# Nanobody variants against a Demequina Aha1-like protein

The target is the Activator of Hsp90 ATPase homolog 1-like protein from Demequina. Its site combines helical residues near the C-terminus with neighbouring strands and loops.

Target sequence: MDISVEAPAEPPVLVATLRMPFPLSRVWTAVTEPLYIQEWFAPHGYTNRSVEMDVSPGGAWRMSQMDPEGNAFAFYGRFDIVERESRLRFSQTSEIFPDVTTWLRVEMAGSPAGTMMVVSHLFPSDYHRTAYLNLGGLARLREPLERLDTLLRSMS

Starting nanobody (VHH) sequence: QVQLVESGGGMVQPGGSLRLSCAASGFTSSSYVEHWVRRAPGKGPEWVSTIFNPGGLISYADSVEGRFTISRDNAKNTLYLQMNSLKPEDTALYYCAKIVYPSGSRFKRYWGQGTQVTVSS

Predicted structure:
């Protein structure tokens, strides 16, 4: 999997760009089906638990991410854009930063070599982004995408 | 060994003030998140305030904003909660929590044992 990650000076986003040798429909299924999301949407070593989500405009989602030592943190939000095989946008709030809402946008398109996907994580300010980065934010963006690649390979 | 020790709780009349302290020892991470969390009798934990270090990003629960102030003294490695205009509904056991990101993997959360705040006439 080819992945590049950047943190532009502005706006306060973290952006991952992926080229994946998988059909667009498979990628869409993996990023929108809750049972698949449960398998990949956490850093390495974390297990998603209590996954509840309605992947539709206005739908709520929540999950608990737990490490092998029993440390668990709640994450939750709402979807506002769900456009088949094209775009997702949803909010995220966590137990790590209570009362701080961030936004994720996933954009995808077919290509001759498979699927191009861009994941953007937007913060309320550069100050919030810097705090997130200091707490391992690049790994939290990169590692779930590595798990997604593993899942996509197993689906064929 | 890591440790968090809260102090400064006590009994106070409505409208009064208290300052809670949370002394940290044994932590080596330069980046961490610290919280105040309270538990009223018969209730679950309620988040009160957060400060991120370094940089001092701060947030408060709506129920305490404008009355409580979180701060820290980096030289003493001590977190504070200044509580003003106290109300009976602020009566609770107050805990500090610290979340660190140890090199190489995962968030870890540590709790103190709590300090009691009682607001009554």
């Amino acid at each position: 999997m080819d992945i590049s990650v950047e943190a532009p000076a502005e706006p306060p986003v973290l952006v991952a760009t992926l080229r994946m040798p998988f059909p667009l429909s498979r990628v869409w299924t993996a990023v929108t089906e809750p049972l698949y999301i449960q398998e990949w949407f956490a850093p390495h070593g974390y297990t998603n638990r209590s996954v509840e989500m309605d992947v539709s405009p206005g739908g709520a989602w929540r999950m608990s991410q737990m490490d092998p030592e029993g440390n668990a943190f709640a994450f939750y939000g709402r979807f506002d854009i769900v456009e088949r095989e094209s775009r997702l946008r949803f909010s995220q709030t966590s137990e790590i930063f209570p009362d701080v809402t961030t936004w994720l946008r996933v954009e995808m398109a077919g290509s001759p070599a498979g699927t191009m996907m861009v994941v953007s994580h937007l913060f309320p300010s550069d100050y919030h982004r810097t705090a997130y980065l200091n707490l391992g934010g690049l790994a939290r963006l990169r590692e779930p995408l590595e798990r997604l690649d593993t899942l996509l390979r197993s689906m064929s | 060994q890591v440790q968090l020790v809260e102090s400064g709780g006590g009994m106070v009349q409505p409208g009064g003030s208290l300052r809670l302290s949370c002394a940290a020892s044994g932590f080596t991470s330069s980046s961490y998140v610290e919280h105040w969390v309270r538990r009223a009798p018969g209730k679950g934990p309620e988040w009160v305030s957060t400060i991120f270090n370094p940089g001092g990003l701060i947030s408060y629960a709506d129920s305490v904003e404008g009355r409580f102030t979180i701060s820290r003294d980096n030289a003493k490695n001590t977190l504070y909660l200044q509580m003003n205009s106290l109300k009976p509904e602020d009566t609770a056991l107050y805990y500090c929590a610290k979340i660190v990101y140890p090199s190489g993997s995962r968030f870890k959360r540590y709790w103190g044992q709590g300090t009691q705040v009682t607001v009554s006439s």

All structures and binding outcomes here are computed predictions, and none comes from an experiment. Residues are numbered sequentially along each chain, not by an antibody scheme. Each trial edits the best nanobody so far, called the reference, and is compared with it.

Trial 1. The CDR3 edit p.Phe107Leu is predicted to be helpful. Leucine keeps the backbone hydrogen bond to target Tyr46 and the contacts with Phe73, Ile96 and Leu135, but not Arg140. Binder Pro54 gains a backbone hydrogen bond to target Tyr127. An aliphatic side chain may fit this hydrophobic patch more easily than a ring. The variant becomes the reference.

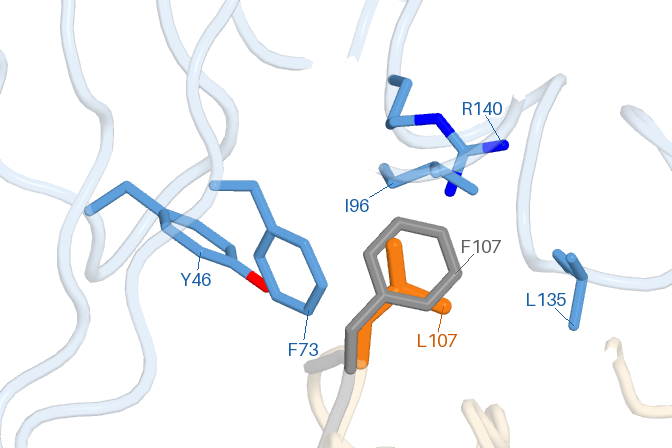
The p.Phe107Leu edit, with the old side chain gray, the new one orange, and target Tyr46, Phe73, Ile96, Leu135 and Arg140 blue. Here and below, any dashes link polar atoms that lie close in one sampled model; the text counts only contacts that most of the models share.

Trial 2. With p.His35Phe in CDR1, the nanobody is expected to be a much weaker binder. Histidine rests against target Pro98, whereas the variant cannot be placed reliably. The position may need a smaller ring or one that can form hydrogen bonds. His35 stays.

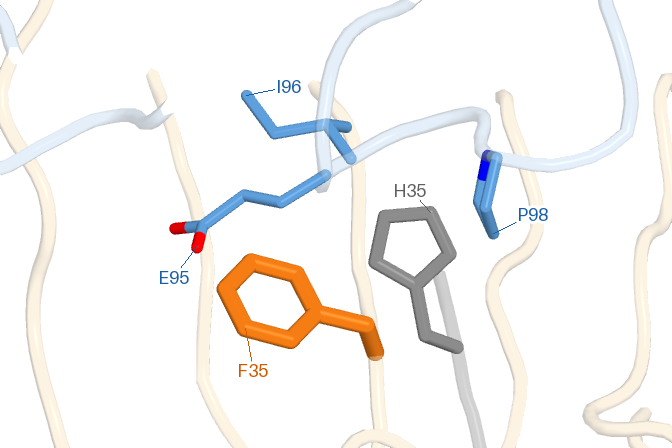
The p.His35Phe edit beside target Glu95, Ile96 and Pro98.

Trial 3. The pair p.Leu57Tyr/p.Pro102Lys is expected to give a stronger binder. In CDR2, Leu57 touches target Tyr127 and His128. Tyrosine keeps His128, meets Phe97 and Val100, and hydrogen-bonds to Asp99, which a leucine side chain cannot do. CDR3 position 102 makes no lasting contact in either form. Binder Ser31, His35 and Ser59 gain hydrogen bonds, while Pro54 loses its bond and Arg106 leaves target Tyr46. The contacts suggest a role for tyrosine, but neither edit is tested alone. Both are carried forward.

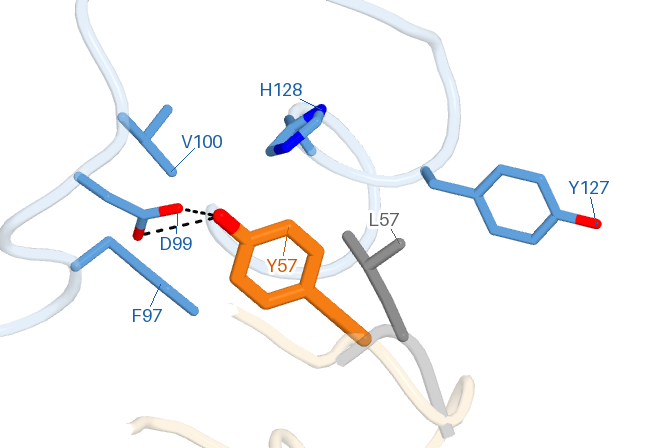
The p.Leu57Tyr edit among target Phe97, Asp99, Val100, Tyr127 and His128.

Trial 4. In CDR3, p.Ile99Arg/p.Tyr101Gln is predicted to be very harmful. In the reference, Ile99 lies against target Phe73 and Ile96, and Tyr101 covers target Leu135 and Gly136. The variant has no dependable bound model. Charged or polar replacements probably suit these nonpolar surfaces poorly, although their separate effects are unknown. Neither is kept.

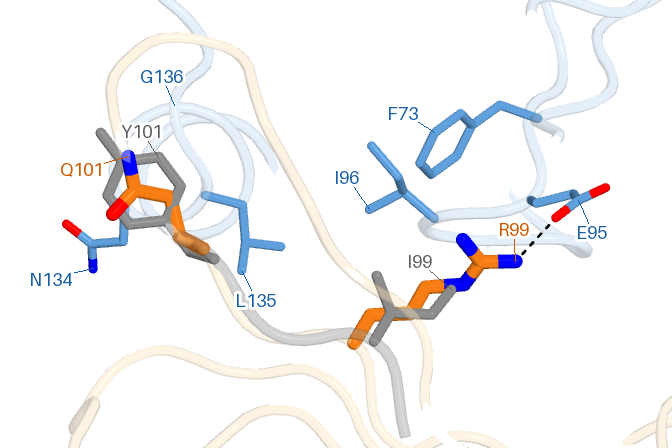
The p.Ile99Arg/p.Tyr101Gln edits near target Phe73, Ile96, Leu135 and Gly136.

Trial 5. The CDR2 edits p.Phe52Ile/p.Ser59Tyr are predicted to be helpful. Phe52 touches target Phe97, Ala131 and Leu135; isoleucine retains only Phe97 but adds a backbone hydrogen bond to Tyr127. Tyr59 trades serine's bond to target Asp99 for one to the Pro98 backbone, and rests on Pro98 and Val100. Binder Leu107 now reaches target Arg140. Binder Ser31 and His35 lose their hydrogen bonds, and Tyr57 leaves target Phe97. A better fit along the target loop may outweigh these losses. Both edits enter the reference.

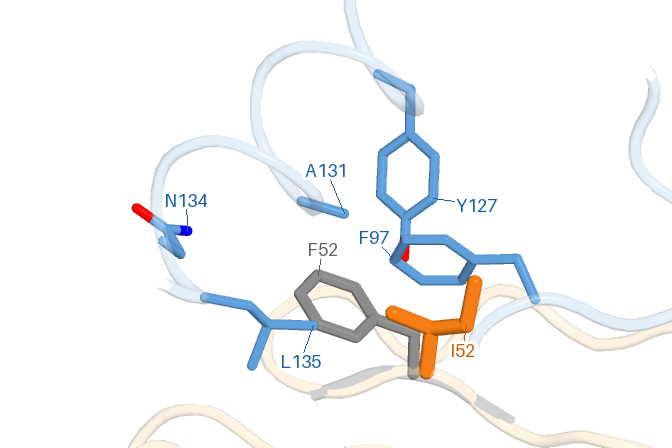
The p.Phe52Ile edit with target Phe97, Tyr127, Ala131 and Leu135.

Trial 6. Combining p.Ile52Phe/p.Ser105Phe is expected to give a far weaker binder. In the reference, Ile52 engages target Phe97 and Tyr127, while Ser105 in CDR3 sits against target Pro43 and Ala139 and hydrogen-bonds to Glu143 and, through its backbone, Arg140. No reliable complex emerges with the two bulkier residues, and this trial alone cannot divide the loss between them. The reference stands.

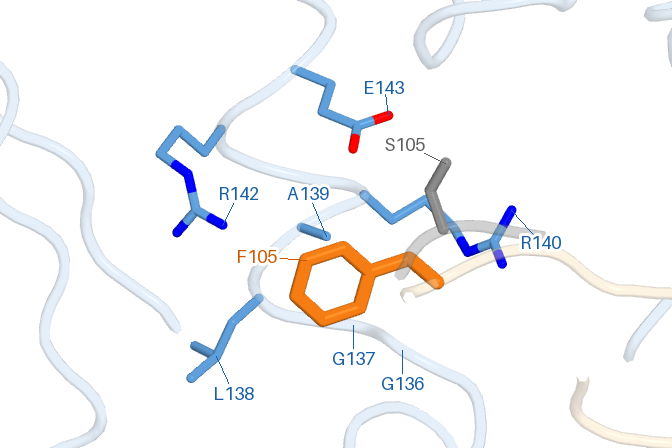
The p.Ser105Phe edit, laid onto the earlier design's pose, near target Ala139, Arg140 and Glu143.

Trial 7. On its own, p.Ser105Phe is predicted to be very harmful. The ring touches target Pro43, Gly136 and Arg140, but both of serine's hydrogen bonds disappear, and binder Leu107 loses contact with target Arg140. Nonpolar bulk appears to be a poor substitute for a small hydroxyl-bearing residue here. Ser105 remains.

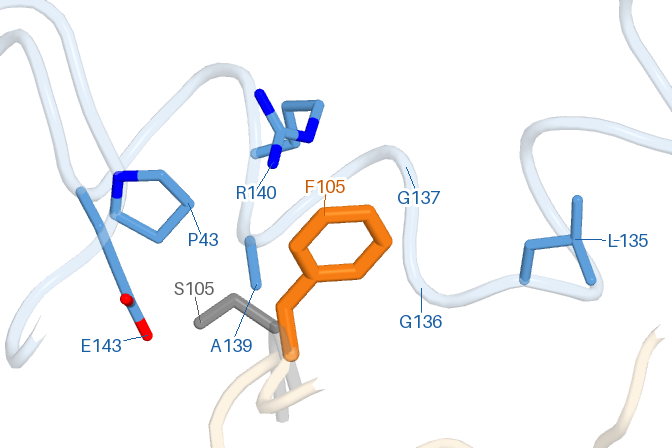
The p.Ser105Phe edit with target Pro43, Gly136, Arg140 and Glu143.

Trial 8. The single edit p.Ile52Phe is expected to produce a much weaker binder. Isoleucine's contacts with target Phe97 and Tyr127 give way to an uncertain placement of the nanobody. Earlier designs accommodate Phe52, so the penalty probably depends on context, perhaps on how CDR2 sits once Tyr59 is present. Ile52 is retained.

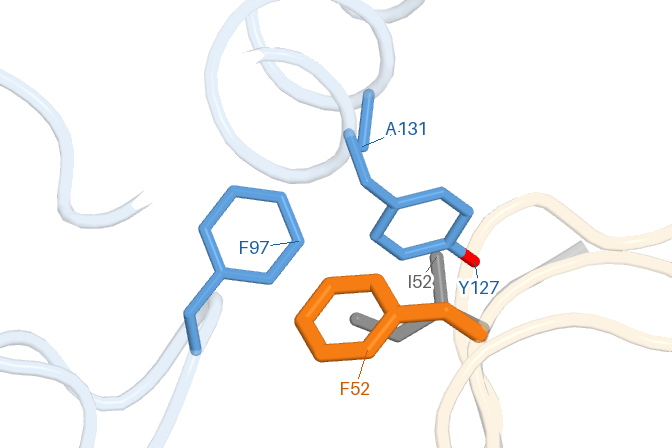
The p.Ile52Phe edit, laid onto the earlier design's pose, beside target Phe97, Tyr127 and Ala131.

Trial 9. In CDR3, p.Leu107Tyr is predicted to be harmful. Tyrosine preserves leucine's contacts and adds a hydrogen bond to the backbone of target Leu135. However, binder Ser31 and Ser105 lose contact with target Asn134 and Ala139, respectively. As with phenylalanine, a ring here may compromise the fit elsewhere. Leu107 stays.

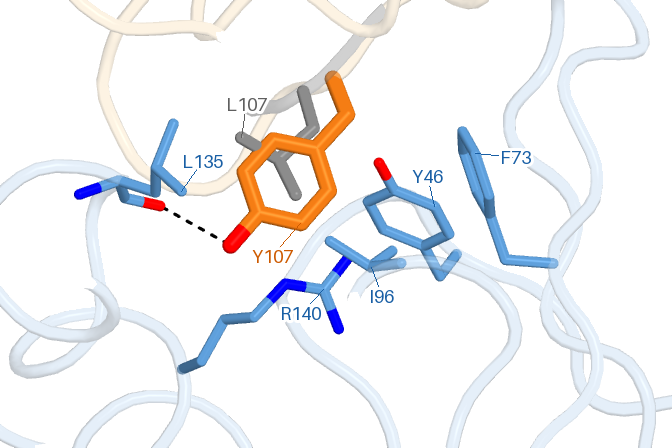
The p.Leu107Tyr edit among target Tyr46, Phe73, Ile96, Leu135 and Arg140.

Trial 10. The p.Ser31Thr/p.Ser105Phe variant is expected to be a weaker binder. In CDR1, threonine adds target Leu135 to serine's contact with Asn134. Phe105 gives up all of that position's former partners and lies against target Glu69, while binder Arg106 forms a salt bridge with target Glu143. The loss is smaller than with Phe105 alone, so Thr31 may partly compensate in this rearranged interface. Neither edit is adopted.

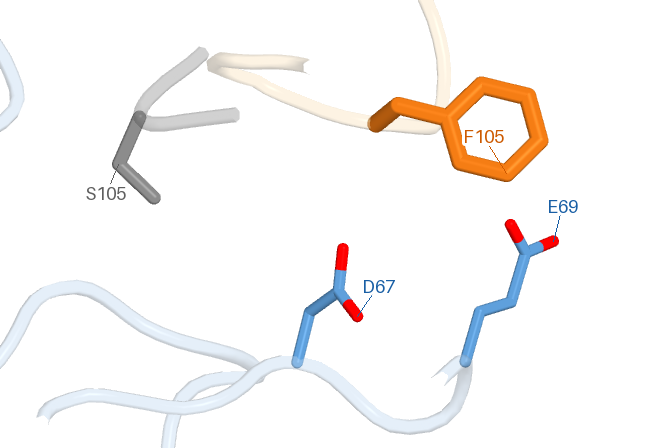
The p.Ser105Phe edit near target Asp67 and Glu69, with the old binder laid onto the new pose.

Trial 11. Together, p.Gly56Phe/p.Gly104Ala are predicted to be very harmful. Gly56 in CDR2 only grazes target Tyr127, as Gly104 in CDR3 does target Gly136 and Ala139. The variant finds no convincing placement. Either loop may need glycine's small size or backbone freedom, but the pair does not show which. Both glycines remain.

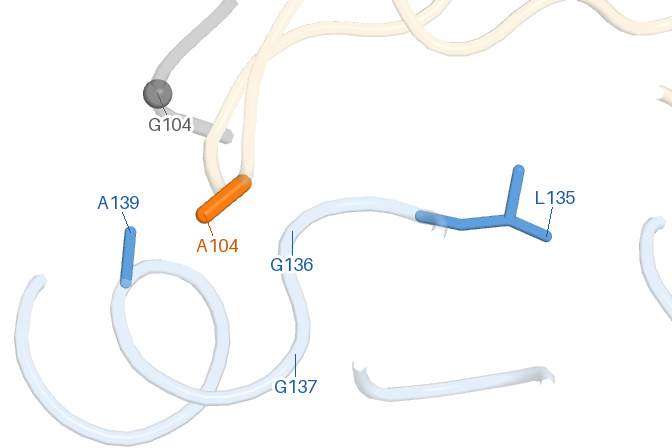
The p.Gly104Ala edit, laid onto the earlier design's pose, near target Gly136, Gly137 and Ala139.

Trial 12. With p.Pro54Tyr in CDR2, a weaker binder is expected. Proline's backbone bond to target Tyr127 is replaced by hydrogen bonds to the Thr130 and Ala131 backbones, with packing on both and on Asn134. Binder Tyr57 also loses its backbone bond to Tyr127, suggesting that this attachment matters more than the new contacts. Pro54 is kept.

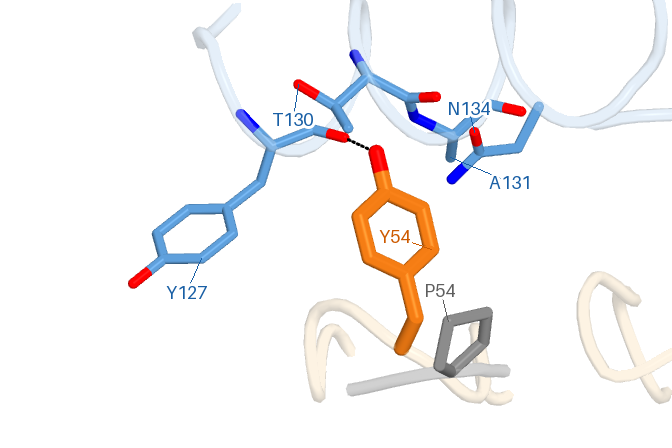
The p.Pro54Tyr edit with target Tyr127, Thr130, Ala131 and Asn134.

Trial 13. The CDR3 edit p.Ile99Leu is predicted to be very harmful. Isoleucine touches target Phe73, whereas its isomer yields no trustworthy complex. Branching may matter as well as hydrophobicity, but the contacts do not explain so large an effect. The reference is unchanged.

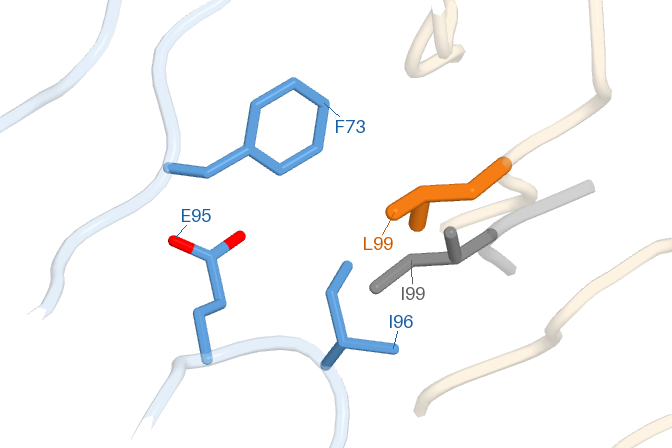
The p.Ile99Leu edit beside target Phe73, Glu95 and Ile96.

Trial 14. Applying p.Tyr59Ser is expected to give a weaker binder. Serine bonds to and touches target Asp99, but gives up the bond to the Pro98 backbone and the packing on Pro98 and Val100. Binder Tyr57 again loses its bond to target Tyr127. The ring at 59 probably helps to steady CDR2, and it stays.

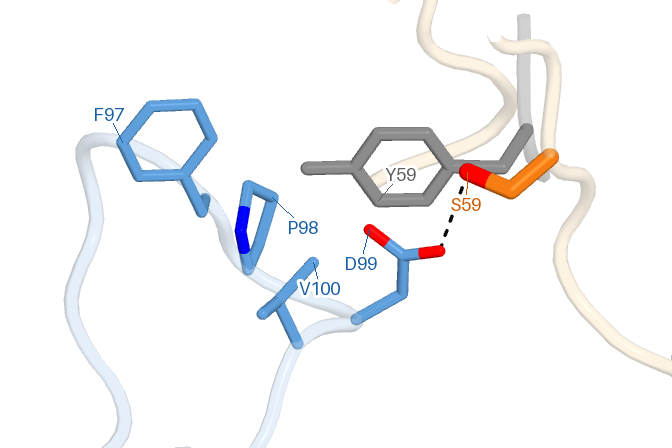
The p.Tyr59Ser edit along target Phe97, Pro98, Asp99 and Val100.

Trial 15. In CDR3, p.Arg109Lys is predicted to be helpful. Lysine keeps the salt bridge with target Glu95, the bond to the Ala72 backbone and the packing on Phe73, and its own backbone gains a bond to Asn71. Binder Ser31 and His35 regain bonds to the backbones of target Asn134 and Ile96, respectively, and binder Ile99 also touches Ile96. The slimmer cation may let the surfaces settle together. The edit is carried forward.

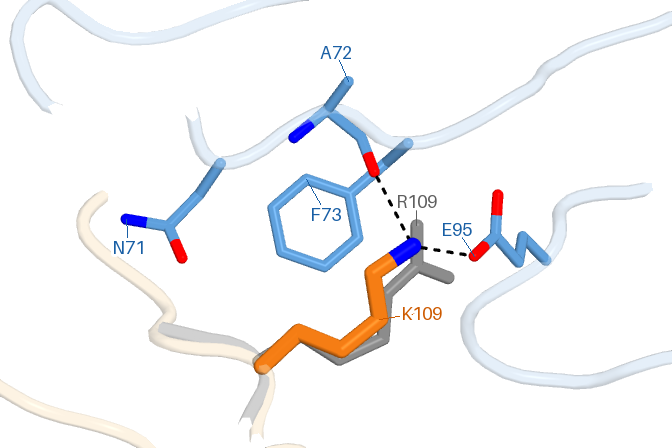
The p.Arg109Lys edit with target Asn71, Ala72, Phe73 and Glu95.

The best design overall is that of trial 15, carrying p.Phe52Ile/p.Leu57Tyr/p.Ser59Tyr/p.Pro102Lys/p.Phe107Leu/p.Arg109Lys. Its interface is modelled with confidence, and it is expected to be a much stronger binder than the start.

Final sequence: QVQLVESGGGMVQPGGSLRLSCAASGFTSSSYVEHWVRRAPGKGPEWVSTIINPGGYIYYADSVEGRFTISRDNAKNTLYLQMNSLKPEDTALYYCAKIVYKSGSRLKKYWGQGTQVTVSS

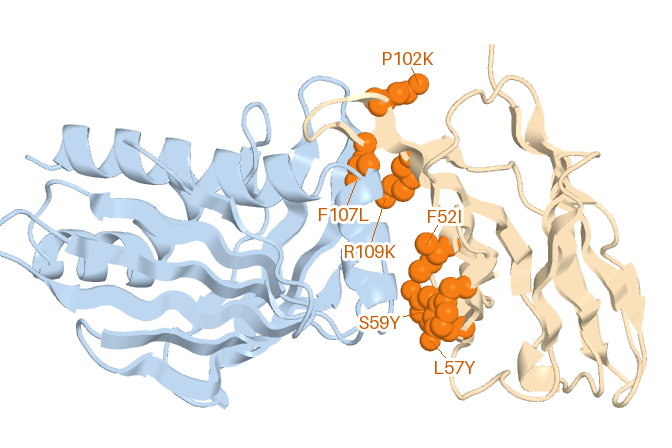
The whole final complex, with the target pale blue, the binder pale orange, and side chains that differ from the start as orange spheres.

In CDR3, the predictions favor aliphatic side chains of particular shape, Ile99 and Leu107, against target Phe73 and Ile96, with binder Tyr101 covering target Leu135. Around them, they favor a small hydrogen-bonding Ser105 facing target Glu143, and lysine at 109 facing target Glu95. Binder Lys108, never varied, pairs with target Glu69.

In CDR2, they favor isoleucine at 52 with tyrosines at 57 and 59, preserving backbone bonds to target Tyr127 and packing on the Pro98 loop, which the binder's polar His35 also meets. They disfavor phenylalanine at 35, at 105 and, in this setting, at 52, as well as aromatic rings at 54 or 107, leucine at 99, the Arg99 and Gln101 pair, and enlarging Gly56 and Gly104 together. Added contacts are often not predicted to repay the loss of hydrogen bonds at binder Ser105 or target Tyr127.